An antibody Fv on a winged helix domain: what the interface rewards

The target is a winged helix DNA-binding domain-containing protein from Candidatus Thorarchaeota, a member of a fold family best known for binding DNA. The binder is an antibody Fv, a paired heavy and light variable domain. Every structure and every outcome described here is computed; none has been measured in an assay.

Target sequence: MGLDGDLLSALVGLMEEDRETMVPTRLSILVYLYFTQNATFPVLQKKLGLTSGNLSSHLRKLEELGLIRISKRFVDLKPTTFAVLTKEGAERVRNQMVRMRELVSMVVNKEPKSEE

Starting design, heavy then light chain: VH: QVQLQQSDAELVKPGASVKISCKASGYGSYLYFIHWAKQKPEQGLEWIGYIFPAAGDTKYNEKFKGKATLTADKSSSTAYMQLNSLTSEDSAVYFCKRSPEDHWGQGTTLTVSS VL: DIQMTQSPASLSVSVGETVTITCRASENIDFQLAWYQQKQGKSPQLLVYAADILDDGVPSRFSGSGSGTQYSLKINSLQSEDFGSYYCQHYYDYPLTFGGGTRLEIK

Backbone model:
Amino acid sequence: MGLDGDLLSALVGLMEEDRETMVPTRLSILVYLYFTQNATFPVLQKKLGLTSGNLSSHLRKLEELGLIRISKRFVDLKPTTFAVLTKEGAERVRNQMVRMRELVSMVVNKEPKSEE
Amino acid sequence: QVQLQQSDAELVKPGASVKISCKASGYGSYLYFIHWAKQKPEQGLEWIGYIFPAAGDTKYNEKFKGKATLTADKSSSTAYMQLNSLTSEDSAVYFCKRSPEDHWGQGTTLTVSS
Amino acid sequence: DIQMTQSPASLSVSVGETVTITCRASENIDFQLAWYQQKQGKSPQLLVYAADILDDGVPSRFSGSGSGTQYSLKINSLQSEDFGSYYCQHYYDYPLTFGGGTRLEIK
């Protein structure tokens, strides 16, 4: 299998393994939580610049995938959505970054050589 | 499991510089921050700053800007903190910590003595 | 900068007692608070993150609580291995800051 086959296999693998978490908003949420471990909905909204409807939809999907856990925490006696990265979520972020780094490396290190 | 090994204790004169190393060994993610903290017996812990080796990005506690310089060598999995213009106030134990996991170096004691 | 005010600075207590250590942040830190234990001569070790989530392997006699600017670490039925220093730390914004610490000593 030639060079094109290796790159294509890496691209297909990334799409198959990381389809749902390559969505930019979901990736941003996961990466933020990878380093902070947790956040309330308002903080995620503020830090990532997201609308409430968009954020709610993405959080629900991430929980469905088992990558975060959602619960309620009380702030001034009001229930607030609280997200925590799961161990599976942390592992997914690490593994996804590996695959993305490998893909980028294949492209950058394989830049067309000028007619040498 | 990741282990962080810091360089040995240092005894130095005022005005000198020192470079403390923090070497990672064992399995570990490459998506990590290396934080540095200072601890004096009577003052507890102070955060100095971090380096994100993957991008070379750094952030410093304003208190330590100009005092500390954080660098990293990805090929050797080693982070460094250089402390400049040392005074007796810099005498402390210095820790590195890998985040988001809870992995700390063993600490490096710095003694600045005339 | 977010200032963390930790109290008490020290406690002298007996095995089997219950201890509460508190931290107040100068502004909301959104549950982004950790508690560390440090034995003399050793590196800190994480006990609690996200204000109330125990790190793996931490005994259930430890518990965290709080929200907004006020947080607590409780140690039920103290054991001899629990003596040492305790620190809170926020990770809401930079710079990261620690509380002043609590030295827990055997009476």
């Amino acid at each position: 299998m030639g060079l094109d086959g290796d790159l294509l296999s890496a691209l297909v693998g990334l799409m198959e393994e990381d389809r749902e978490t390559m969505v930019p908003t979901r990736l941003s949420i996961l990466v933020y939580l990878y380093f902070t471990q947790n956040a309330t909905f308002p903080v995620l909204q503020k830090k990532l610049g997201l609308t409430s409807g968009n954020l709610s939809s993405h959080l629900r999907k991430l929980e469905e995938l088992g990558l975060i856990r959602i619960s309620k925490r009380f702030v001034d006696l009001k229930p607030t959505t609280f997200a925590v990265l799961t161990k599976e979520g942390a592992e997914r972020v690490r593994n996804q970054m590996v695959r993305m780094r490998e893909l980028v490396s294949m492209v950058v290190n394989k830049e067309p050589k000028s007619e040498e | 499991q990741v282990q962080l090994q810091q360089s040995d204790a240092e005894l130095v004169k005022p005005g000198a510089s020192v470079k403390i190393s923090c070497k990672a060994s064992g399995y570990g993610s490459y998506l990590y921050f290396i934080h540095w903290a200072k601890q004096k017996p009577e003052q507890g812990l102070e955060w100095i700053g971090y380096i994100f080796p993957a991008a070379g990005d750094t952030k410093y506690n304003e208190k330590f800007k100009g005092k500390a310089t954080l660098t990293a060598d990805k090929s050797s999995s080693t982070a460094y903190m250089q402390l400049n213009s040392l005074t007796s106030e810099d005498s402390a134990v210095y820790f590195c910590k890998r985040s988001p996991e809870d992995h700390w170096g063993q600490g490096t004691t710095l003694t600045v003595s005339s | 900068d977010i200032q963390m005010t930790q109290s008490p600075a020290s406690l002298s207590v007996s095995v089997g007692e219950t201890v509460t250590i508190t931290c107040r942040a100068s502004e909301n830190i959104d549950f982004q608070l950790a508690w560390y234990q440090q034995k003399q001569g050793k590196s800190p070790q994480l006990l609690v993150y996200a204000a109330d989530i125990l790190d793996d392997g931490v005994p259930s006699r430890f518990s965290g609580s709080g929200s907004g600017t006020q947080y607590s670490l409780k140690i039920n039925s103290l054991q001899s291995e629990d003596f040492g220093s305790y620190y809170c730390q926020h990770y809401y914004d930079y710079p990261l800051t620690f509380g002043g610490g609590t030295r827990l000593e055997i009476k």

Binder residues carry the prefix H: or L: and are numbered sequentially along each chain; residues without a prefix belong to the target. In the starting model, the heavy chain covers a largely hydrophobic helical surface. H:Leu31 lies against Tyr34, Phe35 and Met97, H:Phe33 and H:Pro100 also meet Phe35, H:Tyr30 rests on Val98, and H:Glu101 forms a salt bridge with Arg94. The light chain works on a more polar edge. L:Gln32 and L:Tyr91 hydrogen-bond to Asn38, L:Asp30 to Thr40, while L:Asp52 and L:Asp56 pair with Arg73 and Lys87. Amid these polar contacts, L:Phe31 sits on Thr40, Arg73, Val75 and Phe82. This is the first working design.

The first step makes two light-chain substitutions: glutamate in place of L:Asp52, which forms the salt bridge with Arg73, and valine in place of L:Ile53, which packs against Val84. Binding after this pair of changes is predicted to be far worse than that of the working design, which stays as it was. The model finds no reliable placement for the variant, so the contacts cannot say which substitution matters.

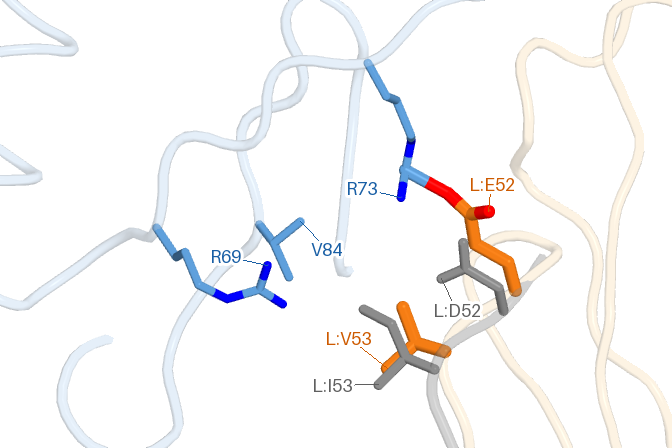
Glutamate in place of L:Asp52 and valine in place of L:Ile53, with the old side chains in gray, the new ones in orange, and the target's Arg69, Arg73 and Val84 in blue. In every panel, a dashed line is a polar contact in that particular model; the text goes by what most predictions agree on, which may be fewer bonds.

The next step puts histidine in place of L:Tyr92, whose ring packs against Val43. The predicted affinity of this variant, set against the working design, comes out even, and the substitution is not kept. Histidine makes only slight contact with Val43, which suggests that the tyrosine contact contributes little.

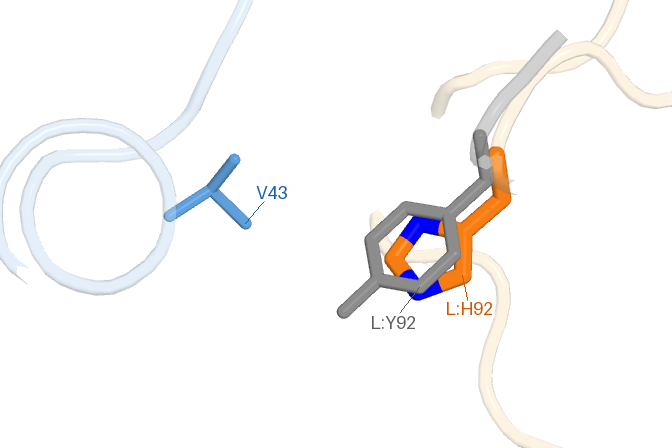
Histidine in place of L:Tyr92, near Val43.

Now phenylalanine takes the place of H:Pro100, which packs on Tyr34 and Phe35, and tyrosine takes the place of L:Asp30, which hydrogen-bonds to Thr40 and touches Val43. The variant's engagement with the target likely fades, and the working design is retained. The binder shifts: H:Phe100 moves to Gln37, Leu85 and Ala90, L:Tyr30 to Phe82, and H:Leu31 loses Tyr34 and Phe35. Bulkier side chains may not fit the original arrangement, but the two effects cannot be separated.

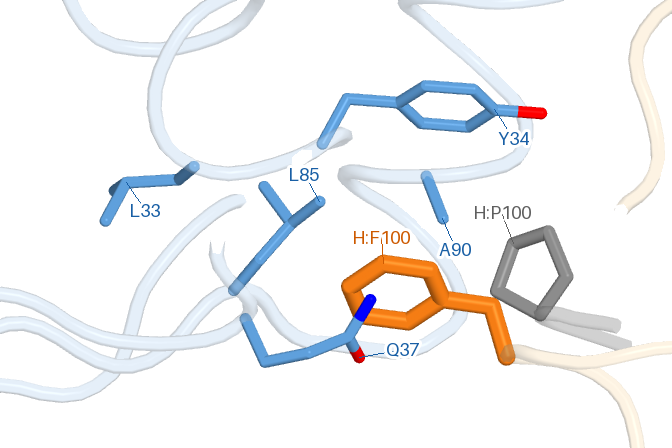
Phenylalanine in place of H:Pro100, with the old binder laid onto the new pose, near Leu33, Tyr34, Gln37, Leu85 and Ala90.

The following step sets tyrosine in place of H:Phe33, which packs on Phe35. Tyrosine at H:33 in the binder: likely on par with the working design, which is left unchanged. The new ring still packs on Phe35, and H:Tyr30 gains contact with Met97. Keeping an aromatic ring probably preserves what this position offers.

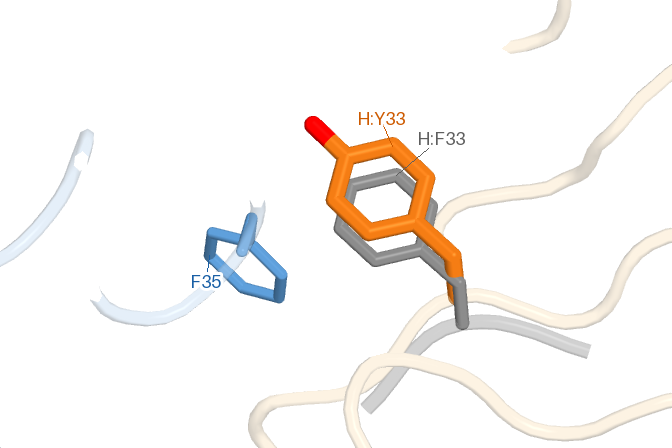
Tyrosine in place of H:Phe33, beside Phe35.

Leucine then replaces H:Phe52, which only grazes Phe35. Binding after this substitution is predicted to be on par with that of the working design, and the phenylalanine stays. Leucine has no lasting contact with the target; presumably there was little to lose.

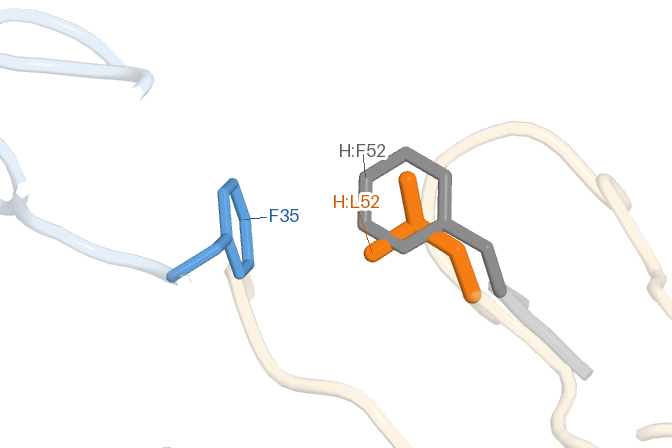
Leucine in place of H:Phe52, near Phe35.

The next substitution is phenylalanine in place of L:Tyr49, a framework residue that packs on Gln37. The variant's predicted affinity comes out even with that of the working design, and the change is not carried forward. Phenylalanine makes the same contact, so the tyrosine hydroxyl appears dispensable here.

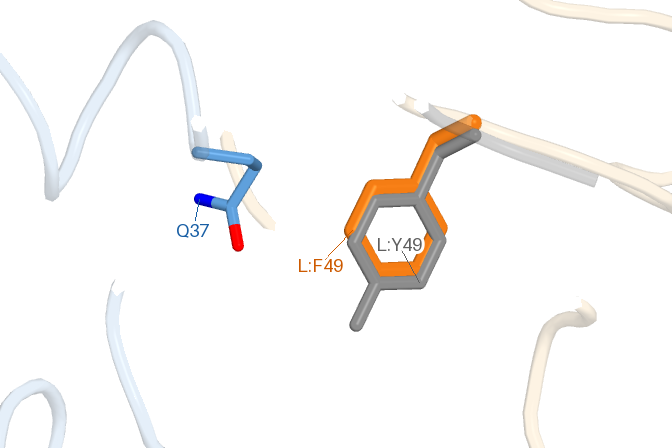
Phenylalanine in place of L:Tyr49, near Gln37.

Glutamate in place of L:Asp52 returns, this time alone, again at the salt bridge with Arg73. The variant's engagement with the target likely fades severely, and L:Asp52 remains. No dependable pose emerges. Since glutamate keeps the negative charge, its extra length is the likelier problem. The single substitution is enough for a large predicted loss, though it leaves valine at L:53 unjudged.

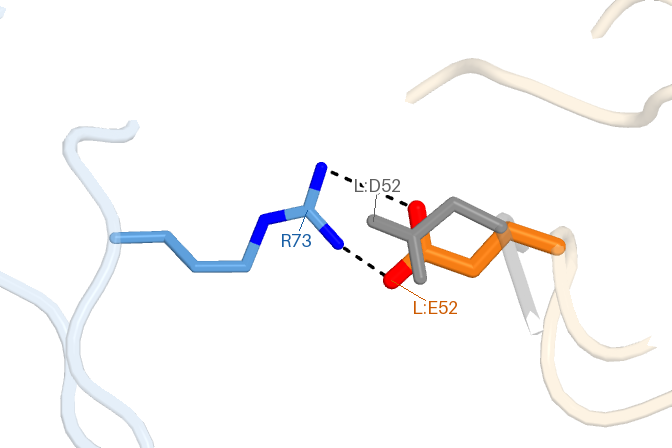
Glutamate in place of L:Asp52, near Arg73.

Attention turns to the heavy chain, with phenylalanine in place of H:Tyr30, which packs on Val98. Phenylalanine here: likely a better binder than the working design, so it is carried forward. The new ring packs on Met97, Val98 and Arg101. Losing the polar hydroxyl probably suits this mostly hydrophobic contact.

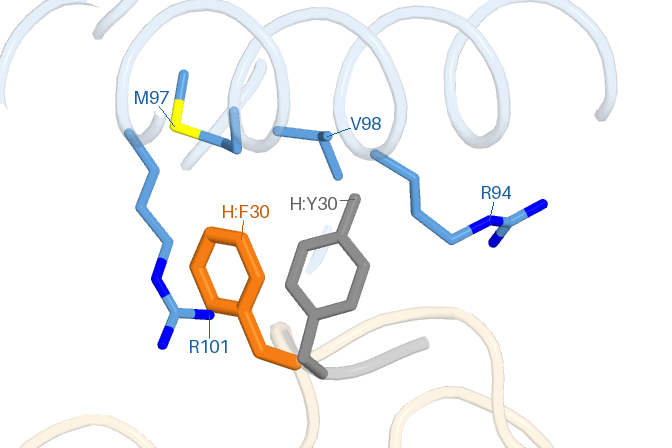
Phenylalanine in place of H:Tyr30, near Arg94, Met97, Val98 and Arg101.

With H:Phe30 in place, the next step combines lysine in place of L:Asp30, which hydrogen-bonds to Thr40 and packs on Thr40 and Val43, with glycine in place of L:Ala51, which lightly touches Arg73. Binding after these substitutions is predicted to be far worse than that of the working design, and neither is kept. The model cannot settle the complex. Lysine reverses the charge at L:30, a plausible cause, but the glycine may contribute too.

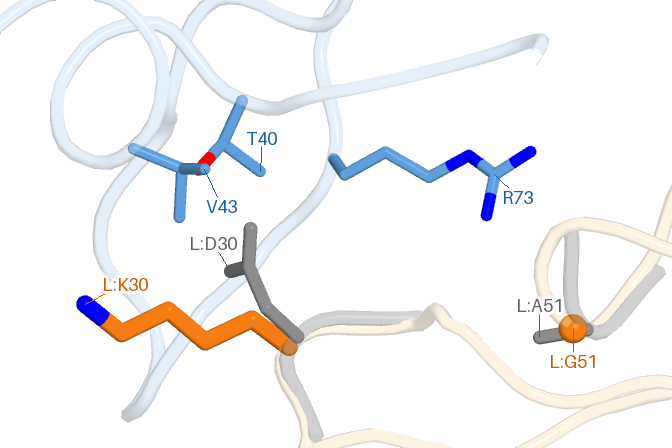
Lysine in place of L:Asp30 and glycine in place of L:Ala51, with the variant laid onto the earlier design's pose, near Thr40, Val43 and Arg73.

Glutamine next stands in place of L:Phe31, which packs on Thr40, Arg73, Val75 and Phe82. The predicted affinity of this variant comes out far behind the working design, which keeps its phenylalanine. No trustworthy placement is found. A polar side chain is probably a poor substitute for an aromatic ring beside Val75 and Phe82.

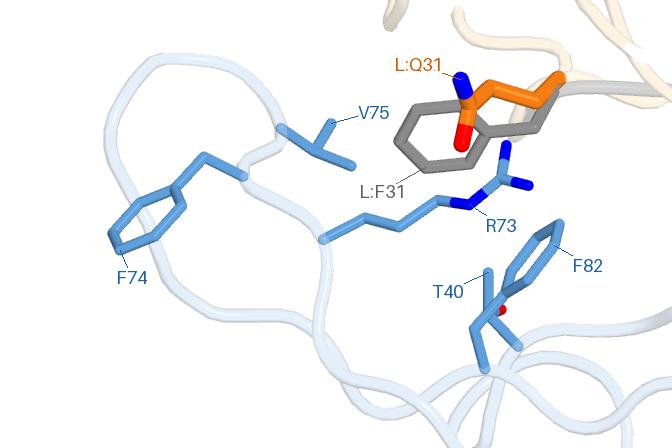
Glutamine in place of L:Phe31, near Thr40, Arg73, Phe74, Val75 and Phe82.

The next pair is arginine in place of H:Leu31, which packs on Tyr34, Phe35 and Met97 and hydrogen-bonds to Tyr34 through its backbone, and glutamine in place of L:Ala50, which packs on Asn38 and Phe82 and has a backbone hydrogen bond to Arg73. The variant's engagement with the target likely fades greatly, and both originals stay. The binder adopts a different pose. H:Arg31 pairs with Glu102 but lies near the like-charged Arg99, while L:Gln50 bonds to Asn38 and Arg73. Trading a hydrophobic side chain for a charged one may cost the heavy chain its footing, though the glutamine's share is unknown.

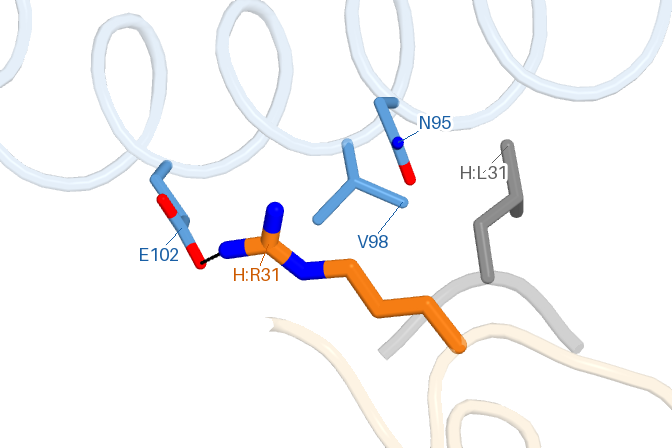
Arginine in place of H:Leu31, with the old binder laid onto the new pose, near Asn95, Val98 and Glu102.

Two neighboring light-chain tyrosines change next: tryptophan in place of L:Tyr91, which hydrogen-bonds to Asn38, and leucine in place of L:Tyr92, which lightly touches Val43. This double variant: likely a poorer binder than the working design, which is unchanged. Neither new side chain holds a steady contact, and L:Gln32 loses its bond to Asn38, although H:Phe52 gains Phe35. Tryptophan lacks the tyrosine hydroxyl, which may weaken the polar contact with Asn38, but the pair is not resolved.

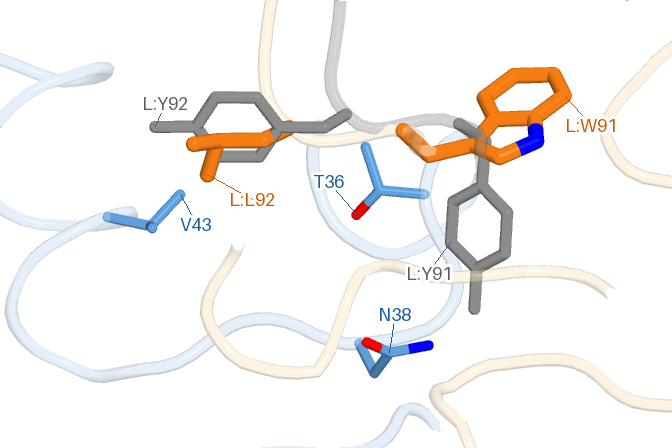
Tryptophan in place of L:Tyr91 and leucine in place of L:Tyr92, near Thr36, Asn38 and Val43.

Another step joins leucine in place of H:Phe30, which packs on Met97, Val98 and Arg101, to phenylalanine in place of L:Ile53, which packs on Val84. Binding after both substitutions is predicted to be far worse than that of the working design, so both are dropped. With no firm pose to read, the loss cannot be assigned to either chain.

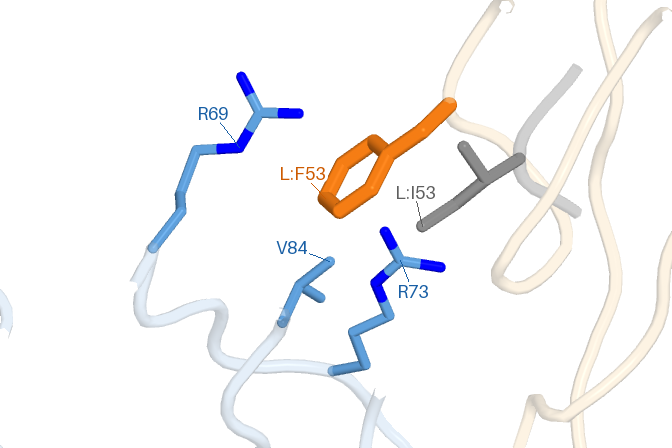
Phenylalanine in place of L:Ile53, near Arg69, Arg73 and Val84.

Leucine alone then takes the place of L:Gln32, whose side chain hydrogen-bonds to the backbone of Asn38. The variant's predicted affinity comes out far behind the working design, and the glutamine stays. The modelled complex is no longer well defined. Leucine's side chain cannot form a hydrogen bond, which probably explains much of the loss.

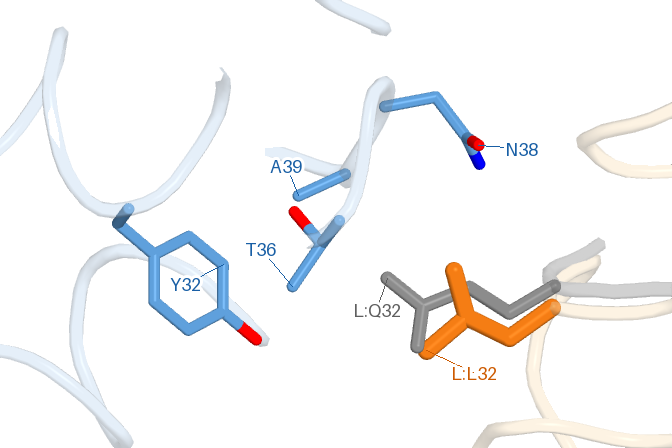
Leucine in place of L:Gln32, with the variant laid onto the earlier design's pose, near Tyr32, Thr36, Asn38 and Ala39.

The same glutamine becomes glutamate in the next step, alongside phenylalanine in place of H:Pro100, which packs on Tyr34. The variant's engagement with the target likely fades drastically, and neither substitution is adopted. The model offers no credible arrangement. Glutamate brings a negative charge where a neutral side chain bonds to Asn38, a possible cause, but the proline change is an equally open one.

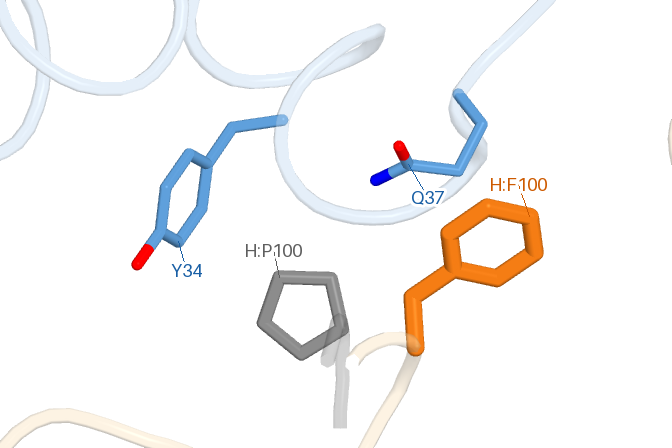
Phenylalanine in place of H:Pro100, with the variant laid onto the earlier design's pose, near Tyr34 and Gln37.

Leucine in place of H:Phe33, which packs on Phe35, is next combined with valine in place of H:Pro100, which packs on Tyr34. The two together: likely a far poorer binder than the working design, which stands. No clear pose survives. The aromatic ring and the proline are lost at once, so their separate worth remains uncertain.

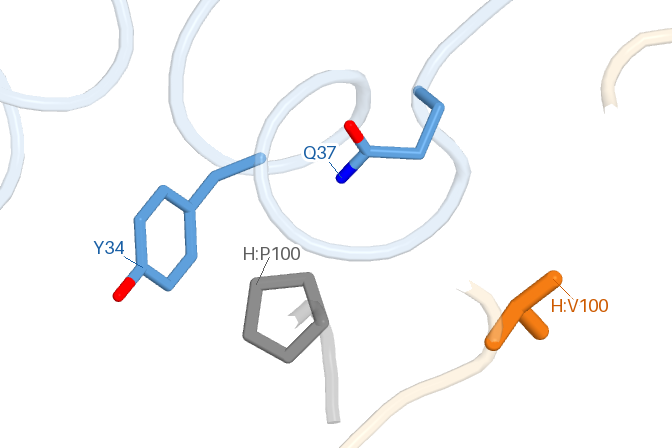
Valine in place of H:Pro100, with the variant laid onto the earlier design's pose, near Tyr34 and Gln37.

The next step places phenylalanine in place of H:Leu31, which packs on Tyr34, Phe35 and Met97, and histidine in place of H:Tyr32, which has no steady contact. Binding after this pair is predicted to be better than that of the working design, and both are carried forward. H:Phe31 reaches Val31, Tyr34, Phe35, Val93 and Met97, while H:His32 just grazes Phe35. This comes despite the loss of the salt bridge between H:Glu101 and Arg94. The larger hydrophobic ring is the likelier source of the gain, but histidine's part is untested.

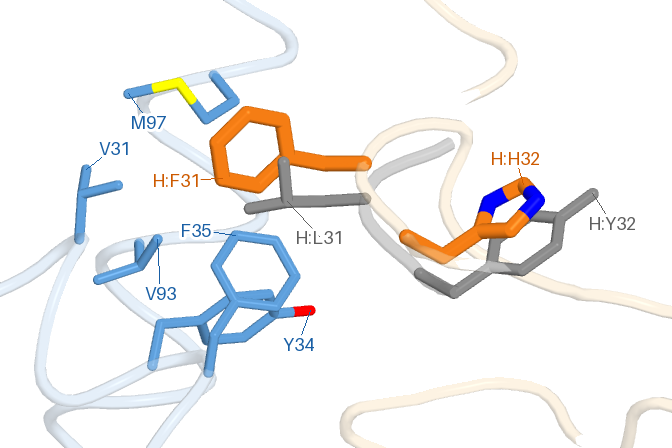
Phenylalanine in place of H:Leu31 and histidine in place of H:Tyr32, near Val31, Tyr34, Phe35, Val93 and Met97.

From this new working design, leucine is put in place of H:Phe30, which packs on Met97, Val98 and Arg101, and tryptophan in place of H:Phe31, with its broad contact from Val31 to Met97. The predicted affinity of this variant comes out far behind the working design, which is kept. The pose shifts. H:Leu30 has no steady contact, and H:Trp31 holds Tyr34, Phe35 and Met97 but loses Val31 and Val93. The salt bridge from H:Glu101 to Arg94 returns, yet H:Arg98 now sits near that same positive residue. Tryptophan's bulk may fit poorly, but leucine could equally be to blame.

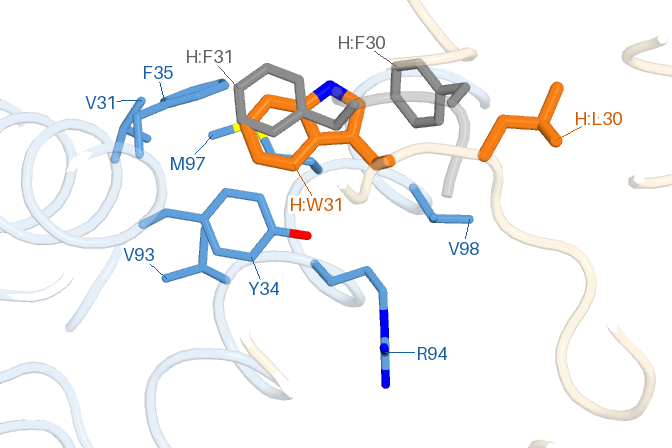
Tryptophan in place of H:Phe31 and leucine in place of H:Phe30, near Val31, Tyr34, Phe35, Val93, Arg94, Met97 and Val98.

The overall best is therefore the design carrying H:Phe30, H:Phe31 and H:His32. It is predicted to be a far better binder than the starting design, with moderate confidence in its modelled interface; whether it truly binds is unknown.

Final design, heavy then light chain: VH: QVQLQQSDAELVKPGASVKISCKASGYGSFFHFIHWAKQKPEQGLEWIGYIFPAAGDTKYNEKFKGKATLTADKSSSTAYMQLNSLTSEDSAVYFCKRSPEDHWGQGTTLTVSS VL: DIQMTQSPASLSVSVGETVTITCRASENIDFQLAWYQQKQGKSPQLLVYAADILDDGVPSRFSGSGSGTQYSLKINSLQSEDFGSYYCQHYYDYPLTFGGGTRLEIK

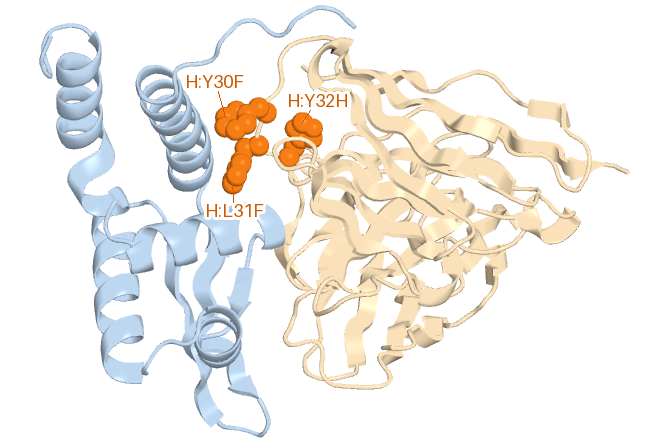
The whole final complex, with the target in pale blue, the binder in pale orange, and the side chains that differ from the start as orange spheres.

For this target, the predictions favor a hydrophobic, aromatic heavy-chain surface joined to a precise polar light-chain edge. Phenylalanine at H:30 is favored over tyrosine against Met97 and Val98. Phenylalanine at H:31 is favored as part of a pair, spreading over Val31, Tyr34, Phe35, Val93 and Met97. An aromatic ring serves at H:33, where tyrosine does as well as phenylalanine. Proline at H:100 is the cautious choice, since every replacement came with another change and fared worse.

On the light chain, L:31 favors phenylalanine over glutamine, L:32 favors glutamine over leucine for its bond to Asn38, and L:52 favors aspartate over the longer glutamate opposite Arg73. L:Asp30 and L:Tyr91 are best kept, though their replacements were tested only in pairs. There is more freedom at H:52, where leucine is tolerated, at L:49, where phenylalanine is, and at L:92, where histidine is. The things to avoid are polar replacements at L:31, the loss of hydrogen bonding at L:32, and, more tentatively, positive charge at H:31 or L:30.